The binder covered a strand-built face of an Imm10 family immunity protein from Chitinilyticum, where hydrophobic and aromatic side chains lie among acidic ones, bordered by loops rich in aspartate and glutamate. The starting design was a helical minibinder of 85 residues. All structures and binding outcomes described here were computed rather than measured.

Target sequence: MPDAFHPIRVDQFHASHDSDEDILTVAFAEGNDPDPENYLILESGEPDELGRCYFEIGDRANSGYDGFAGWSLAGRQIVLHFTAACAQRFTCPGLVLALPDDVEIATVTAALQQALGITAPPLGQHTWPPILP

Starting binder sequence: MSDYEEFLEIVSKIPAMVVWRRILRRIRREGYKAIEEFKEVVKEASDEQLERMAEILRIAYRRYGSELALYLAEFVEELLEERRR

Co-folded model of the target and the binder:
């Protein structure tokens, strides 16, 4: 039975677009180790038979495509909700990304919007973010 | 240009698996040419960049079991060893 969201404190954040490959990579990791134990990697590109957005959570075995049904922002936490299939697979409703004060929320939410390709708005707001670069 | 040279500049600033996945995608797209380009680019890298890249490739081997990552790690390690004779 899924009981609680899996937390990741965002001590490392990365977002980049590979224009040659047309792949958007977004990553979150706890701690400052180059080989973190607690991380989320998202890679999104053109849809294919596997899906649009690859995800990997802490281990190659915890990977798949299009595993998130939506997300919301609550204060400095981003709550990512698994699809029903992934919630069942991982016995977990989703992830919570805890953003330390030095992490710019607008940058993270813009990256998530682009990577996930889903339209679940941050809680209570559709006119955000203001224009991001 | 946003290929291996860009990665050498930022490799110490992002998780190892992000670096490896970008390398792997380039190889999947361009095949052997991407491997040869990697080898040429790392010859120009600093010792610190080579050490970091070797660490990343070893992490990729450990996490994914990639024989290609091991091959590239050994190439980078040999290059670094040659510089230090």

Each step mutated the running best, initially the starting design, and was compared with it.

The first step, R29Y, replaced an arginine of the binder's second helix that rested against the target's Glu21. The model indicated impaired binding. The variant could not be placed reliably on the target, and it was dropped. Removing a positive charge beside an acidic loop may have been costly in this background.

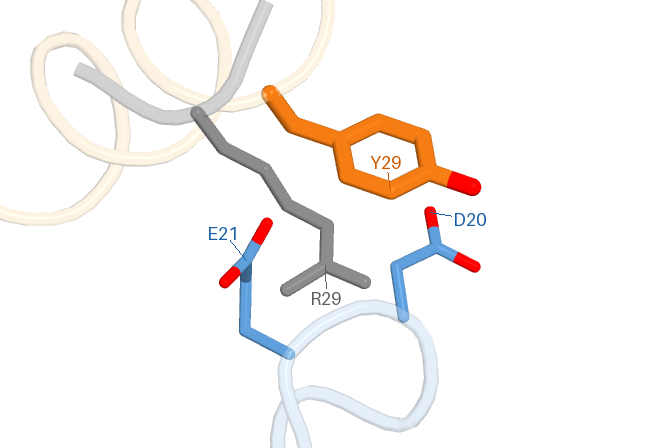
The R29Y site near the target's Asp20 and Glu21, with the old side chain in gray, the new one in orange and target residues in blue. Each close-up shows one of several predicted models, with close polar atoms joined by dashes; the text follows the consensus of the predictions, so the two can differ.

R63D/Y64F altered the binder's fourth helix. Arg63 had formed a salt bridge with the target's Asp35 and hydrogen bonds to the backbone of Pro36 and Gly58, while Tyr64 hydrogen-bonded to the target's Glu56 and lay against Arg60. Predicted association was disfavored relative to the running best, and no dependable complex emerged. A carboxylate facing Asp35 should be repelled, and phenylalanine lacks tyrosine's hydroxyl, but the two effects could not be separated.

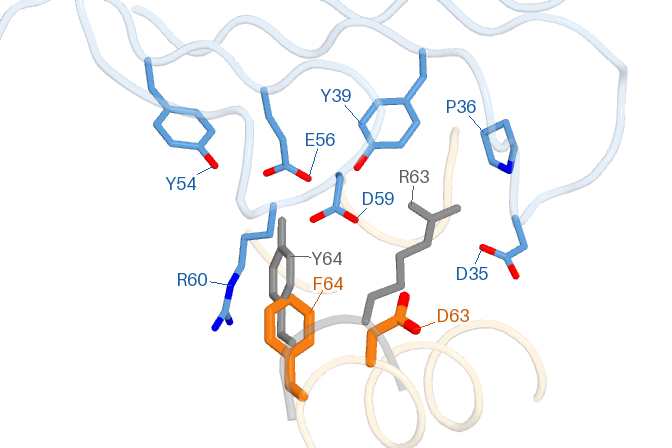
R63D/Y64F, shown with target residues including Asp35, Pro36, Glu56 and Arg60.

S12N/Y32P changed residues in the binder's first and third helices, neither in steady contact with the target. Against the running best, it likely tied on binding. The replacements also stayed clear of the target, which plausibly explained the tie, and they were not retained.

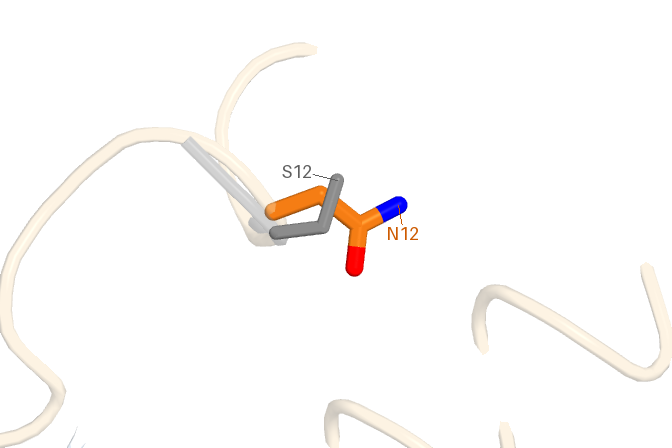
The S12N site, with no target residue near enough to be drawn.

R21Y replaced a second-helix arginine that formed salt bridges with the target's Glu43 and Glu56 and hydrogen-bonded to Tyr54. The variant was expected to bind more weakly than the running best. Its position on the target was uncertain. Tyrosine can donate a hydrogen bond, but presumably could not substitute for a positive charge between carboxylates.

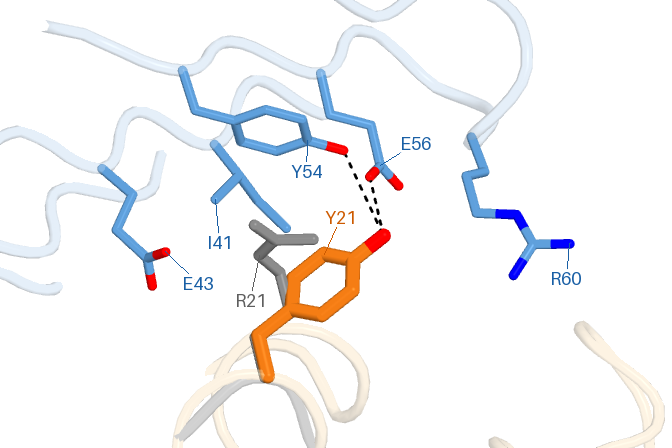
R21Y among the target's Ile41, Glu43, Tyr54, Glu56 and Arg60.

R21I/E55D removed the same arginine and shortened the binder's Glu55, which only grazed the target's Pro34. The pair was predicted to reduce affinity, again without a trustworthy binding geometry. Although E55D may have contributed, both Arg21 substitutions pointed to a need for its charge and reach.

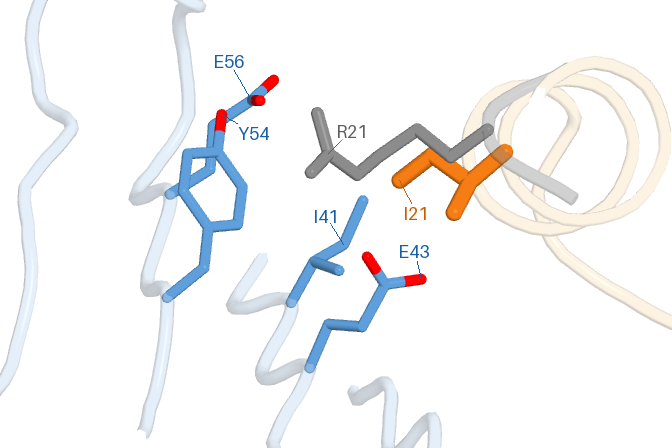
R21I beside the target's Ile41, Glu43, Tyr54 and Glu56.

R22A/R63I removed the binder's Arg22, which brushed the target's Ser16, and Arg63, the partner of Asp35. The computed binding outcome was a wash, and the pair was set aside. Ile63 made only glancing contact, but the binder's Ala22, Tyr4 and Phe7 now met the target's C-terminal stretch, Ile131 to Pro133. These contacts may have offset the lost salt bridge.

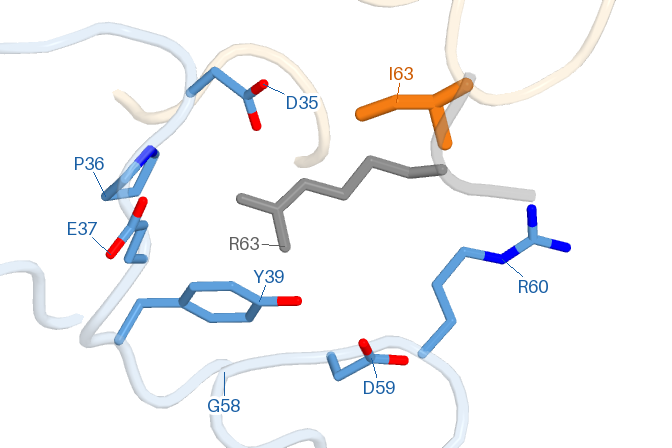
R63I near the target's Asp35, Pro36, Gly58 and Arg60.

P15M changed a proline, in the loop before the binder's second helix, that touched the target's Pro36. The model indicated improved binding, and the variant became the running best. Met15 kept that contact and reached the target's Tyr39 and Ile41, while the binder's Arg26 gained a salt bridge with Asp20. A longer, flexible nonpolar side chain probably covered hydrophobic surface that proline could not reach.

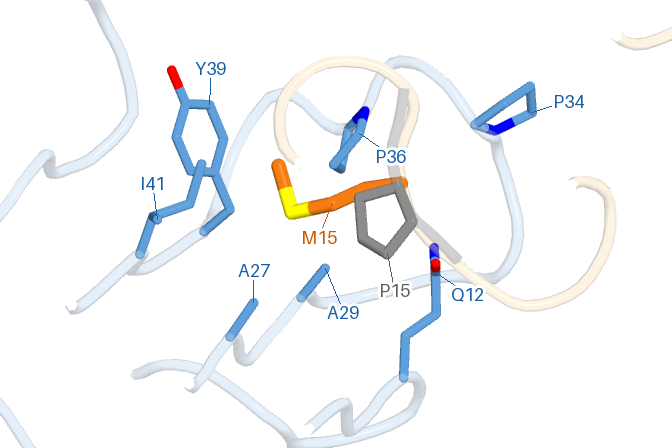
P15M with target residues including Pro36, Tyr39 and Ile41.

R25F replaced a second-helix arginine that bridged the target's Asp18 and Glu43 and leaned on Glu21 and Ile23. Predicted association was strongly disfavored relative to the running best, and the model found no convincing placement. Phenylalanine might have suited Ile23, but would have left the surrounding carboxylates without their positive partner.

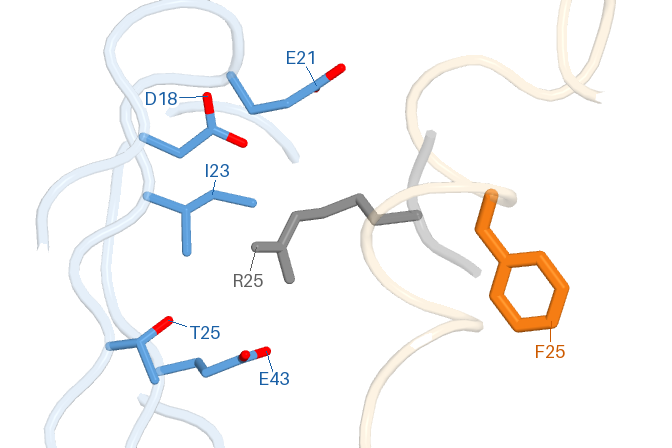
R25F, laid onto the earlier design's pose, with the target's Asp18, Glu21, Ile23 and Glu43.

I14S altered a binder loop residue that lay against the target's His14. Against the running best, it likely won on binding, and it was carried forward. Ser14 kept the contact and added a hydrogen bond to the histidine, which the binder's Val18 now also touched. A small hydroxyl-bearing residue seemed to suit the imidazole, even though the binder's Tyr64 and Arg63 lost hydrogen bonds to Glu56 and Gly58, respectively.

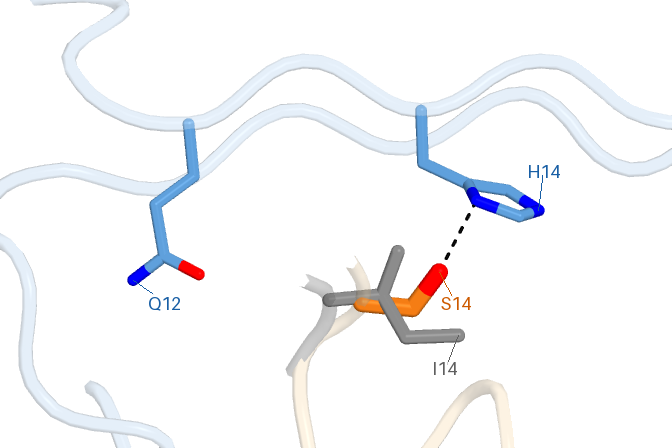
I14S beside the target's Gln12 and His14.

A16W/R29Y changed both ends of the binder's second helix. Ala16 had made a backbone hydrogen bond with the target's Pro34, and Arg29 now had a salt bridge with Glu21. The variant was expected to bind more tightly and became the running best. Trp16 settled against the target's Tyr39, and Met15 shifted from Pro36 and Tyr39 toward Gln12, Phe13 and Ala27. Tyr29 made no lasting contact. Since R29Y alone had fared worse earlier, tryptophan was the likelier source of the gain, though it was never tested alone and the background had changed.

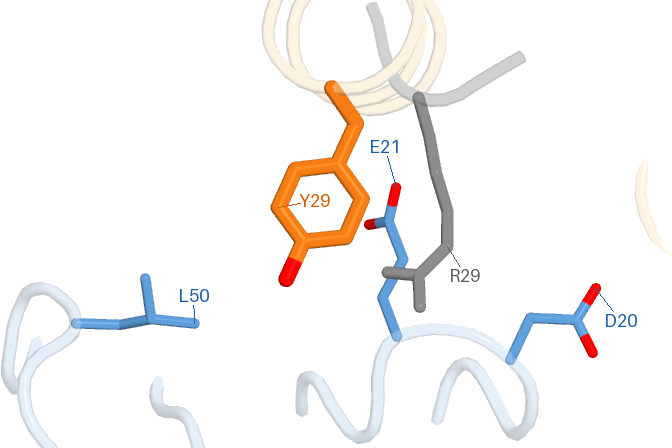
R29Y with the target's Asp20, Glu21 and Leu50.

E6G removed a glutamate of the binder's first helix that sat close to the like-charged Asp18 of the target. It was predicted to reduce affinity sharply. Gly6 made no steady contact, and the binder's Arg26 lost its bridge to Asp20, although Ser2 gained a hydrogen bond there. Glycine may have loosened the helix enough to outweigh any relief from repulsion.

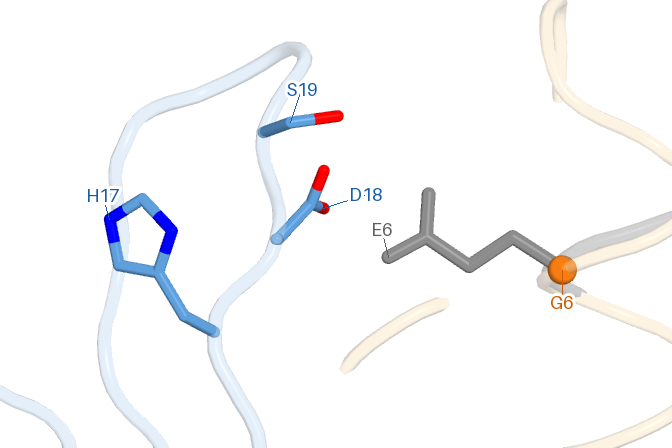
E6G near the target's His17, Asp18 and Ser19.

M15I/Y64A replaced the binder's Met15, then lying on the target's Gln12, Phe13, Ala27 and Ala29, and Tyr64, which engaged Glu56 and Arg60. The computed binding outcome was a loss. Ile15 sat instead on the target's Pro36, Tyr39 and Ile41, the binder's Trp16 and Met17 lost Tyr39, and Ala64 scarcely reached Arg60. Either the rearrangement around the branched isoleucine or the missing aromatic ring could have been responsible.

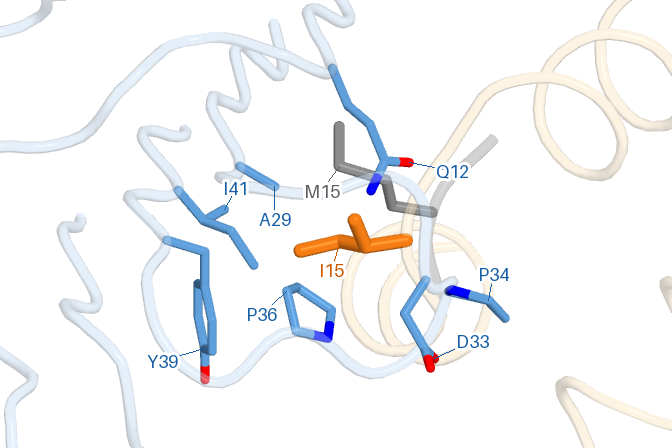
M15I with target residues including Gln12, Ala29, Pro36, Tyr39 and Ile41.

K33E reversed the charge of a third-helix lysine that had no steady contact with the target. The model indicated severely impaired binding. Glu33 made no contact either, and the binder's Trp16 merely added one with Asp35, so the contacts did not explain the result. Longer-range repulsion from the acidic target was one possibility.

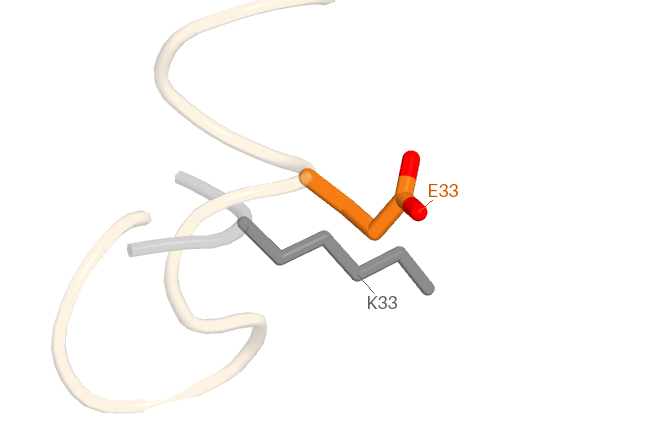
The K33E site, where no target residue is close enough to be drawn.

D3P/I10L changed the binder's first helix, where Asp3 lay against the target's like-charged Asp20 and Ile10 skimmed His14 and Ser16. Predicted association was favored over the running best, and both mutations were kept. Pro3 touched Asp20 without the repulsion, while Leu10 remained peripheral. The binder's Met15 also gained contact with His14, and Arg21 a hydrogen bond to Tyr54. Charge relief was a plausible cause, particularly as proline is tolerated at the start of a helix, but neither mutation was isolated.

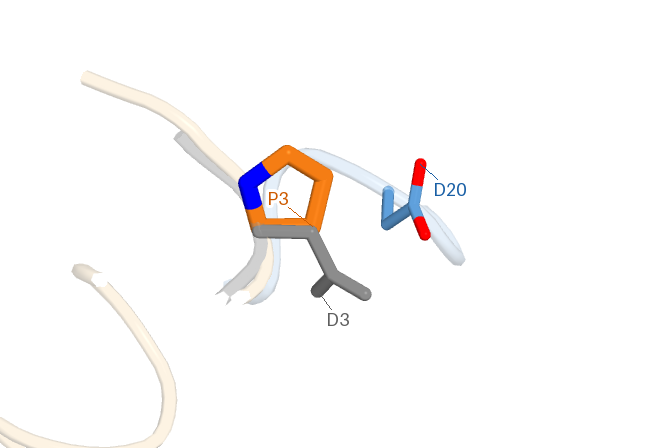
D3P beside the target's Asp20.

V18L enlarged a second-helix valine seated on the target's His14 and Thr25. Against the running best, it likely lost on binding by a wide margin. No reliable complex was obtained, suggesting that this site against the strands had too little room for leucine.

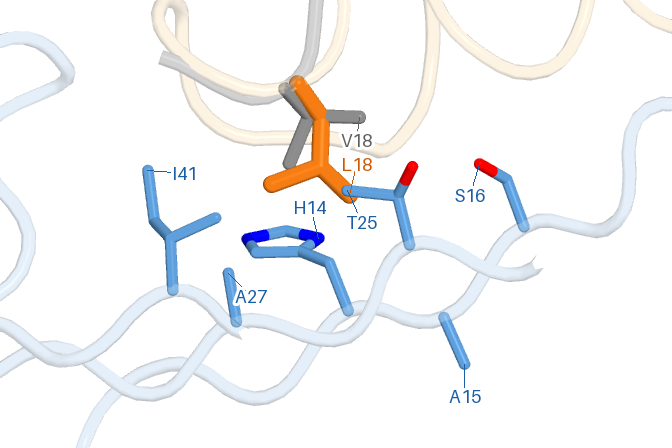
V18L with target residues including His14, Thr25, Ala27 and Ile41.

R63Q neutralized the binder arginine that paired with the target's Asp35 and bonded to the backbone of Pro36 and Gly58. The variant was expected to bind far more weakly. Gln63 made no steady contact, and the binder also lost interactions with the target's Ser19 and His14. Arginine's network probably mattered unless other contacts compensated, as they may have done in R22A/R63I.

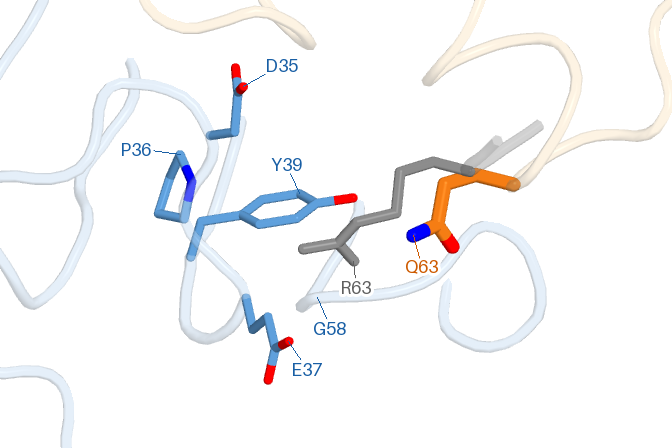
R63Q near the target's Asp35, Pro36 and Gly58.

The best design overall therefore carried D3P/I10L/I14S/P15M/A16W/R29Y. It was predicted to bind far better than the starting design, with a confidently modelled interface.

Final binder sequence: MSPYEEFLELVSKSMWMVVWRRILRRIRYEGYKAIEEFKEVVKEASDEQLERMAEILRIAYRRYGSELALYLAEFVEELLEERRR

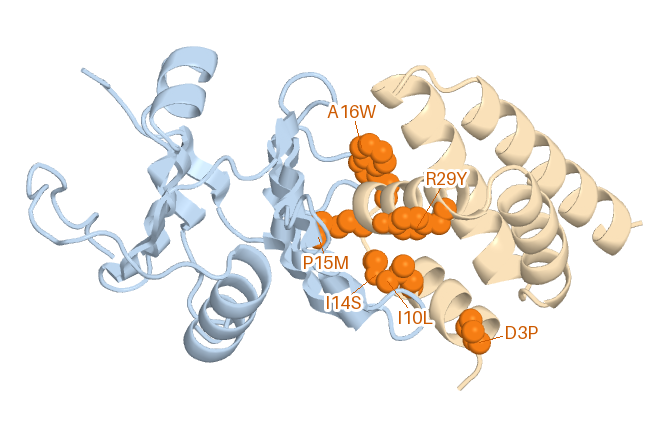
The final complex, with the target in pale blue, the binder in pale orange and side chains that differ from the start as orange spheres.

For this target, the predictions favored a closely fitted nonpolar center flanked by arginines. At the center, the binder did best with a small hydrogen-bonding residue at position 14 for the target's His14, a flexible methionine at 15 over the strands, and a compact valine at 18 against Thr25. Tryptophan at 16 and methionine at 17 covered the target's Tyr39, though neither was tested in isolation. Around them, the predictions favored keeping the binder's Arg21 and Arg25 near the target's Glu43, and Arg63 at Asp35, probably supported by Tyr64 against Glu56 and Arg60. An uncharged residue at binder position 3 appeared to suit the target's Asp20. The changes to avoid were uncompensated loss of those arginines, leucine at 18, glycine at 6 in the first helix, and added negative charge, even at a position such as 33 that did not touch the target.